Substitutions in a minibinder designed against an Actinomycetes DUF4411 family protein

The starting design is a helical minibinder of 64 residues that rests its second and third helices against the target, a DUF4411 family protein from Actinomycetes. All structures and binding outcomes here are computed, and none has been tested by experiment.

Target sequence: MYLVDSNIVINGFRTYPPDSFPSYWRAIESFVERGKFLFHEKVCEEILIHEDDKSSWLKKTVPRDCWIRRDDEIESYRAVAKWARVDRQPAYNPQEVRQFLNIADSWLVASAHAKRFTILTNETPAASKEKRIKIPDAAEAFSIPCISNLQFLRRHNLRF

Starting design: NKREEIRRKFEKEFNKLYKEGDIEGLLELLVKMVEFIDTDEDEKLFDKFEKLFKELKKKERKKQ

Predicted starting complex, target first:
């Protein structure tokens, strides 16, 4: 079961425009319908802010009663926040920690930790100059698997 | 001190929302507290709130 990063959808609409890549989106929708692709409420909120074609796609494809909710994740969220604030060495800048906690990224890690999901994200581990908290680095601290969109496509032998 | 004053404000708000049975409000408050936590006293207060929140959620699920 894959917990989907917002950017898979947001950048997916740019990379695979539905008009030119309808079979790509039919495959994604198939995985959602089979309960293999899961969307956290924080991810859904980030996508809905756009108020455009990807927001419409989300409303049609992932009804609100299917959203993964935060209400059983607060203990894991606390652990992720502590890791970002104090346990990780070298320390992150406090501004970067606040930003991470205020976006869906921290909840993706917390949810996957609490509910045993694999995270689907195109984020890569931080390069030496990167100061932002990256999903794969946080996930690794909690032994959470991450895969890229390309790794997902290859793993499932998907062609478009 | 400033931290103790903030903890008292969290406690007042938690008690209000708990009495009202406001699950969503309690969740939002706990999320804000996670960003606040720094000291052992903060951790202890959070532990108390989380336990009560879980108990309230169980109670509400049984009614449904």
């Amino acid at each position: 079961m894959y917990l989907v990063d917002s950017n898979i959808v947001i950048n997916g609409f740019r990379t695979y425009p539905p008009d030119s890549f309808p079979s790509y989106w039919r495959a994604i929708e198939s995985f959602v319908e089979r309960g293999k692709f899961l969307f956290h409420e924080k991810v859904c909120e980030e996508i809905l802010i756009h108020e455009d074609d990807k927001s419409s796609w989300l409303k049609k494809t992932v009804p609100r009663d299917c959203w993964i909710r935060r209400d059983d994740e607060i203990e894991s969220y606390r652990a992720v926040a502590k890791w970002a604030r104090v346990d990780r060495q070298p320390a992150y800048n406090p501004q970067e920690v606040r930003q991470f906690l205020n976006i869906a990224d921290s909840w993706l890690v917390a949810s996957a930790h609490a509910k045993r999901f694999t995270i689907l994200t195109n984020e890569t581990p931080a390069a030496s100059k990167e100061k932002r908290i990256k999903i794969p680095d946080a996930a690794e601290a909690f032994s959470i698997p991450c895969i890229s969109n390309l790794q997902f496509l290859r793993r499932h032998n998907l062609r478009f | 001190n400033k931290r103790e004053e903030i903890r008292r404000k969290f406690e007042k708000e938690f008690n209000k929302l708990y009495k009202e049975g406001d699950i969503e409000g309690l969740l939002e408050l706990l999320v804000k507290m996670v960003e606040f936590i720094d000291t052992d006293e903060d951790e202890k207060l959070f532990d108390k709130f989380e336990k009560l929140f879980k108990e309230l959620k169980k109670k509400e699920r049984k009614k449904q």

Binder helix 2 lays L27, L30, V31, V34 and E35 along a surface formed by target R70, D71, I74, Y77, R78, L101 and W107, while E28 pairs with target R70. The following loop reaches target R85 through the backbone of I37. In binder helix 3, F46 and E50 lie against target I74, E43 and D47 pair with target R78, and K54, K57 and R61 meet the target's acidic E75, D71 and D72. This design is the first lead, and every substitution is made in the current lead.

1. Carrying L30→Y, the binder is predicted to bind worse than the current lead. In helix 2, L30 rests against target I74. Tyrosine keeps that contact and adds a hydrogen bond to the I74 backbone, but binder E35 loses touch with target L101. The larger ring may shift the helix enough to outweigh the new bond.

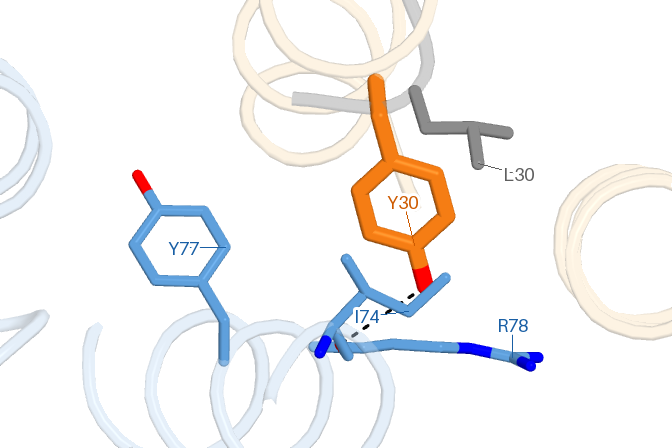
L30→Y near target I74, Y77 and R78, with the old side chain in gray, the new one in orange and target residues in blue. Dashes in these pictures mark polar contacts in a single prediction; the text counts only contacts that most of the models share.

2. With V34→R and E35→I installed, the design is expected to be a far inferior binder. In the lead, these helix 2 positions cover target Y77, R78 and L101. The variant cannot be placed reliably on the target, so its contacts are unknown. A long, positive arginine beside target R78 is a plausible difficulty, but the two substitutions are not tested separately.

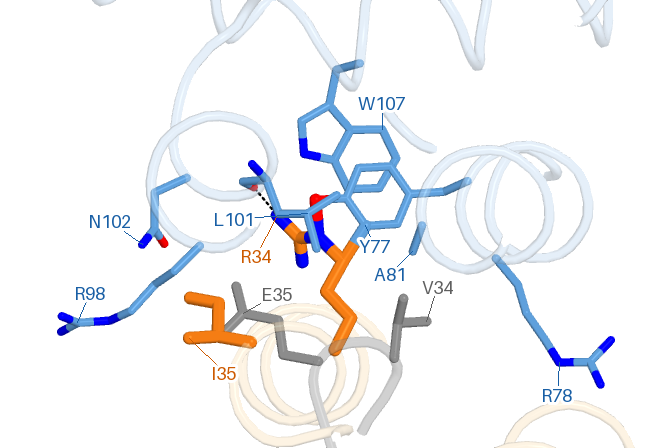
V34→R and E35→I near target Y77, R78, L101 and N102.

3. K57→Y yields a binder with predicted affinity about equal to the current lead's. From helix 3, K57 forms salt bridges with target D71 and D72, lies against D71 and hydrogen-bonds to its backbone. Tyrosine keeps only the packing, while the backbones of binder V34 and E35 gain hydrogen bonds to target R85. Together these may offset the lost charge pairing. The lead is unchanged.

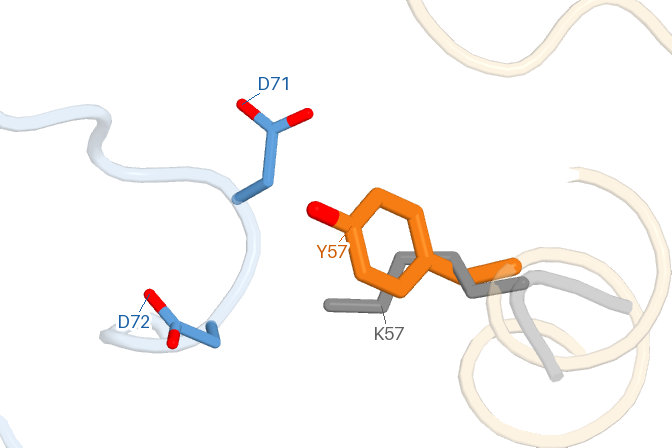
K57→Y beside target D71 and D72.

4. Predicted binding after I37→Q is worse than that of the current lead. This loop residue hydrogen-bonds to target R85 through its backbone, which glutamine does equally. Elsewhere, new hydrogen bonds form, but binder E43 loses its salt bridge with target R78 and E35 leaves target L101. The branched, nonpolar isoleucine may help hold the loop and its flanking helices in position.

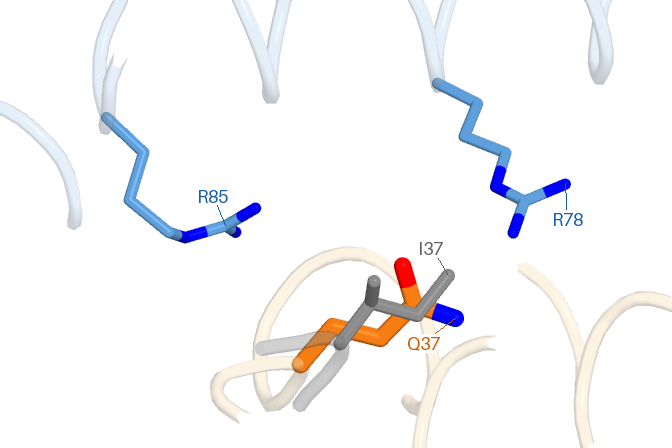
I37→Q near target R78 and R85.

5. Carrying E50→D, the binder is predicted to bind much like the current lead. E50, in helix 3, touches target I74 and E75, placing its negative charge near that of E75. The shorter aspartate gives up the packing and keeps the unfavorable neighbor, while binder L27 now reaches I74. The packing by E50 seems dispensable here, and the lead stands.

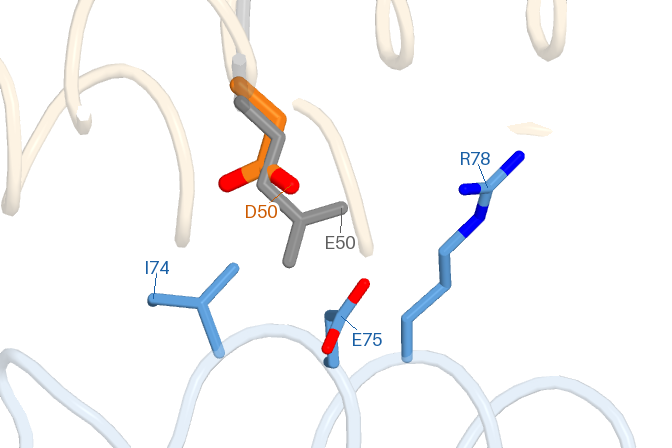
E50→D near target I74, E75 and R78.

6. With E28→A and I37→Q installed, the design is expected to be an inferior binder. Alanine removes the salt bridge from helix 2 to target R70 and only grazes that residue. Q37 again keeps the backbone bond to target R85, and binder E43 again loses its pairing with target R78. Since I37→Q is unfavorable alone, the cost of E28→A remains uncertain.

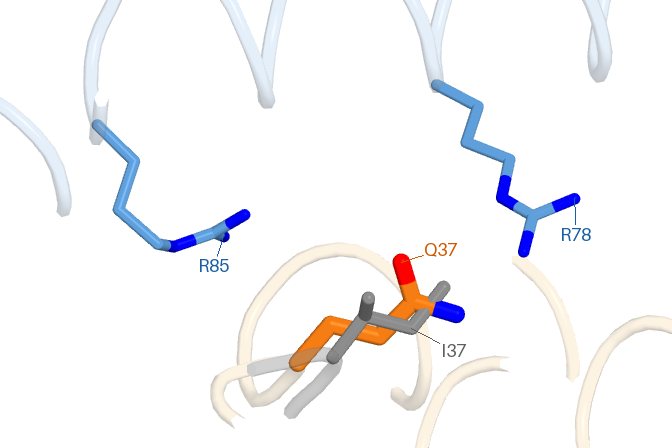
I37→Q, one of the two substitutions, near target R78 and R85.

7. F53→M yields a looser binder in the model. Both side chains sit in helix 3 and make only glancing contact with target D71, and the one change elsewhere is a new salt bridge from binder E24 to target R70. The contacts do not explain the decline, although phenylalanine may support the binder's own fold.

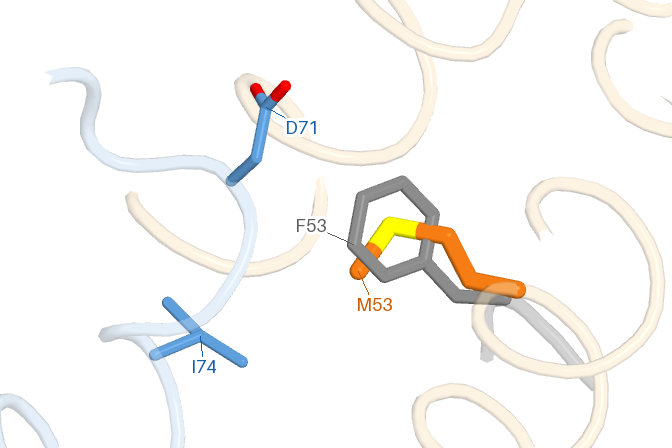
F53→M near target D71 and I74.

8. Computed binding after D47→E is worse than that of the current lead. Either acid forms a salt bridge from helix 3 to target R78. With glutamate, however, binder E43 loses its backbone hydrogen bond to R78, and L27 replaces L30 against target I74. The extra methylene may require a less favorable fit, so conserving charge need not conserve predicted affinity.

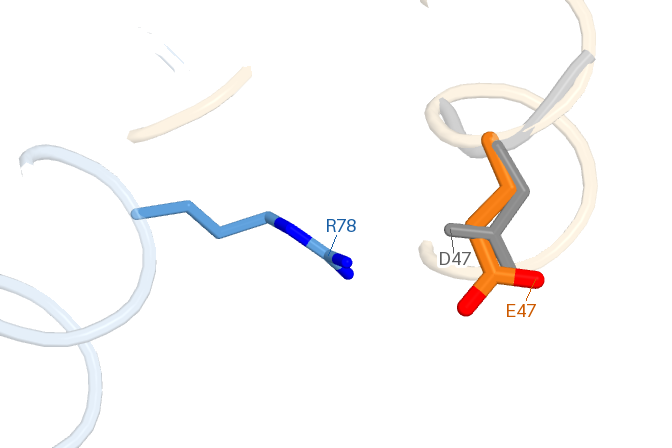
D47→E beside target R78.

9. Carrying K57→A, the binder is predicted to bind worse than the current lead. Alanine is too short to keep any of the lysine's contacts with target D71 and D72. Because tyrosine is tolerated in design 3, the position appears to need a side chain large enough to reach D71, whether or not it is charged.

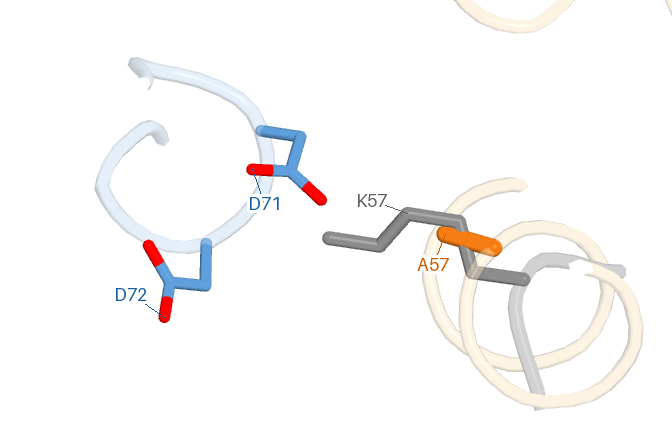
K57→A near target D71 and D72.

10. With R61→Q installed, the design is expected to be a roughly equivalent binder. R61, near the end of helix 3, pairs with target D71, whereas glutamine makes no lasting contact. Binder E24 meanwhile pairs with target R70. The lost salt bridge probably matters little because it is peripheral and K57 still engages D71. The lead keeps R61.

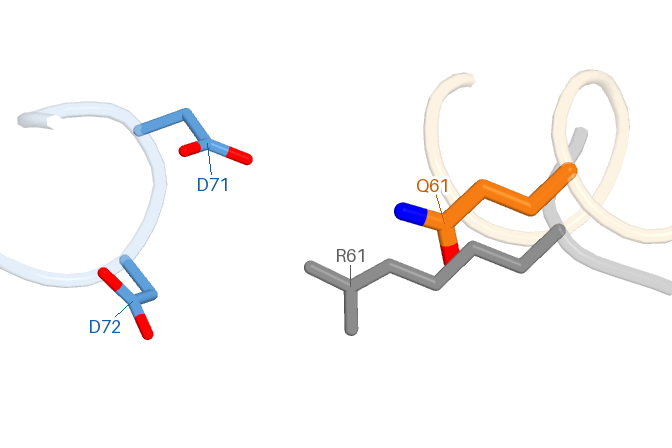
R61→Q near target D71 and D72.

11. D47→K and E50→F together yield a far looser binder in the model. Lysine abolishes the salt bridge from position 47 to target R78. Phenylalanine lies against target I74 and E75 without the glutamate's like charge, but binder K54 no longer pairs with E75, and E43 loses its backbone bond to R78. Charge reversal beside R78 is a likely contributor, though it cannot be separated from the added bulk in helix 3.

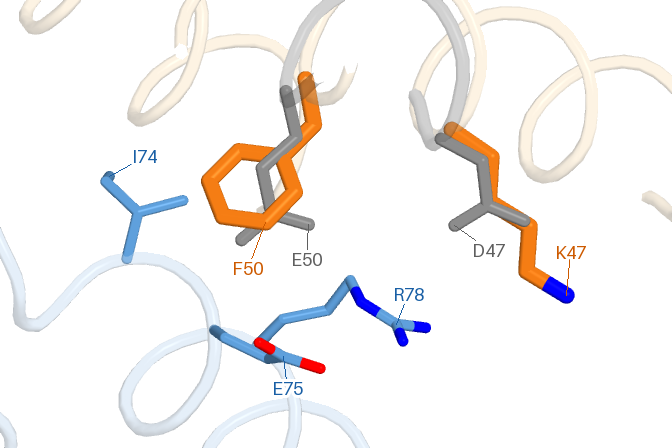
D47→K and E50→F near target I74, E75 and R78.

12. Predicted binding after E28→D and E35→Q is better than that of the current lead. D28 preserves the salt bridge from helix 2 to target R70, which binder E24 also joins. Where E35 simply rests against target L101, Q35 keeps that contact and hydrogen-bonds to target Y77 and N102. An amide both donates and accepts hydrogen bonds, which may suit this uncharged patch, but neither substitution is tested alone. Both are carried forward in the new lead.

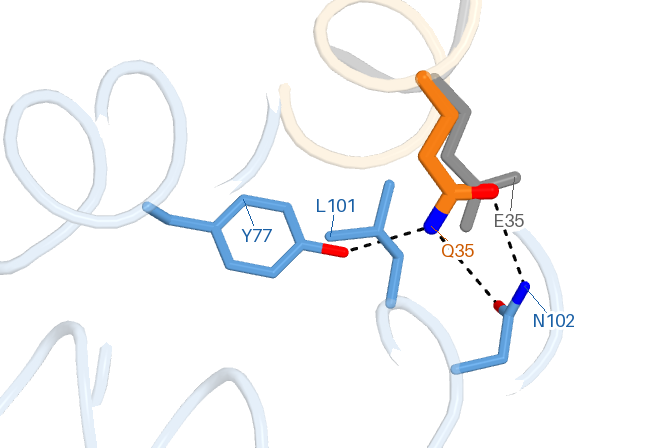
E35→Q, one of the two substitutions, near target Y77, L101 and N102.

13. Carrying V31→I and K57→A, the binder is predicted to bind far worse than the current lead. In helix 2, isoleucine keeps the valine's contacts with target Y77 and W107 and also reaches target R70. Alanine again forfeits the hold of helix 3 on target D71. K57→A is already unfavorable in design 9, and crowding by I31 may add to the loss, but V31→I is not tested alone.

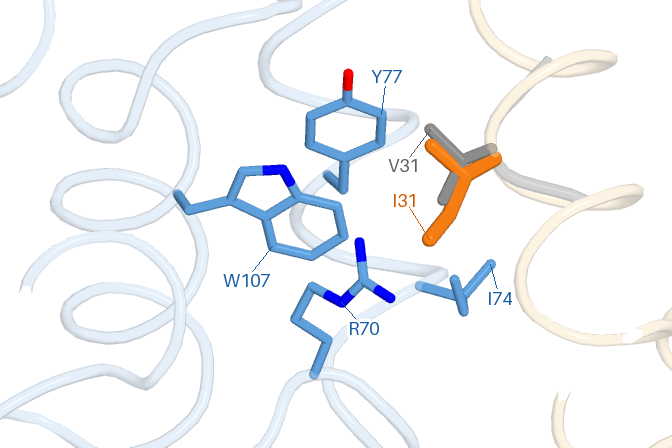
V31→I, one of the two substitutions, near target R70, Y77 and W107.

14. With E50→D installed in the current lead, the design is expected to be a comparable binder. Aspartate withdraws from contact with target E75 while its negative charge stays close by. As in design 5, shortening this helix 3 acid makes little difference, and E50 is retained.

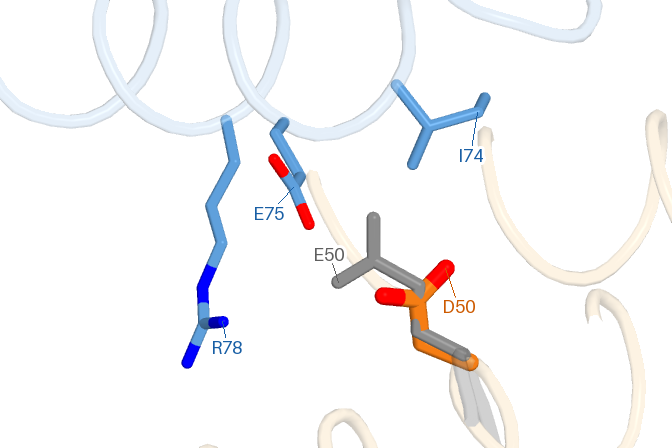
E50→D near target I74, E75 and R78.

15. F46→M yields a tighter binder in the model. In helix 3, F46 lies against target I74 and R78, whereas methionine touches only R78. Binder L30 regains the contact with I74 that it lost in design 12, and new salt bridges link binder E43 to target R85 and binder E50 to target R78. The slimmer, flexible side chain probably lets its neighbors settle closer. This design becomes the lead.

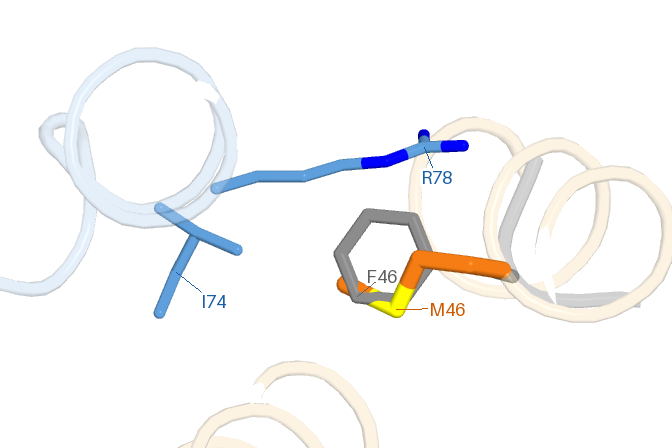
F46→M near target I74 and R78.

16. Predicted binding after Q35→Y and D38→W is far worse than that of the current lead. At the end of helix 2, tyrosine touches target L101 and N102 and still hydrogen-bonds to N102, but lacks the glutamine's bonds to target Y77 and the L101 backbone. In the loop, D38 pairs with target R85, whereas tryptophan finds no stable partner, and binder E43 also loses R85. Either loss of polar contacts could account for the decline.

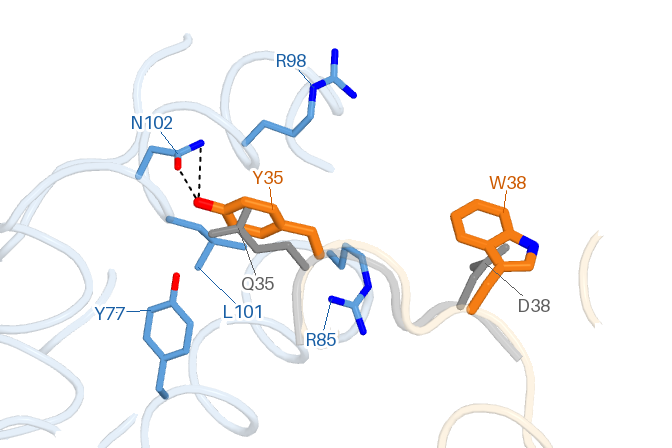
Q35→Y and D38→W near target Y77, R85, L101 and N102.

The best design overall is design 15, which carries E28→D, E35→Q and F46→M. Its interface is modelled with confidence, and it is predicted to bind far better than the starting design.

Final design: NKREEIRRKFEKEFNKLYKEGDIEGLLDLLVKMVQFIDTDEDEKLMDKFEKLFKELKKKERKKQ

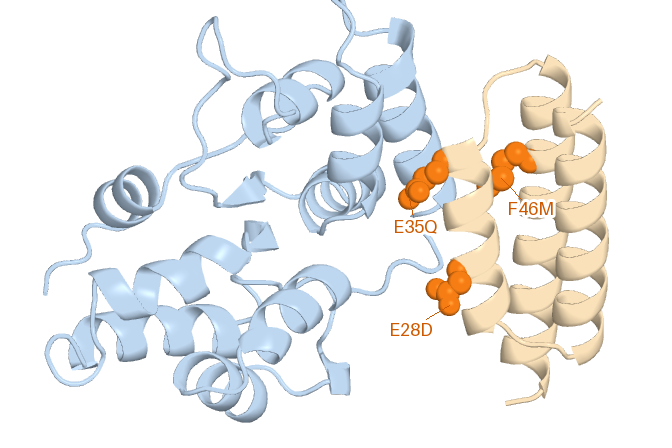
The final complex, with the target in pale blue, the binder in pale orange and the side chains that differ from the start as orange spheres.

Against this target, the predictions favor a modestly sized nonpolar center bordered by matched polar groups. Binder L27, L30, V31 and V34 cover target I74, Y77 and W107, and methionine is preferred to phenylalanine at position 46, against target R78. The best design has glutamine at position 35, bonding to target Y77, L101 and N102. Acids face the target's arginines: binder E24 and D28 meet R70, D38 and E43 meet R85, and E43, D47 and E50 meet R78. Binder K54 pairs with target E75, and position 57 needs enough length to reach target D71, as lysine or tyrosine provides. Position 50 accepts either acid, and R61 appears dispensable.

The predictions disfavor tyrosine at position 30, glutamate at 47 and alanine at 57, as well as replacing I37 with glutamine or F53 with methionine, even though these last two side chains make little direct contact. The largest predicted losses all come from paired substitutions, which counsel against positive charge near target R78, added bulk in the contact face and the removal of polar links to target R85 or D71.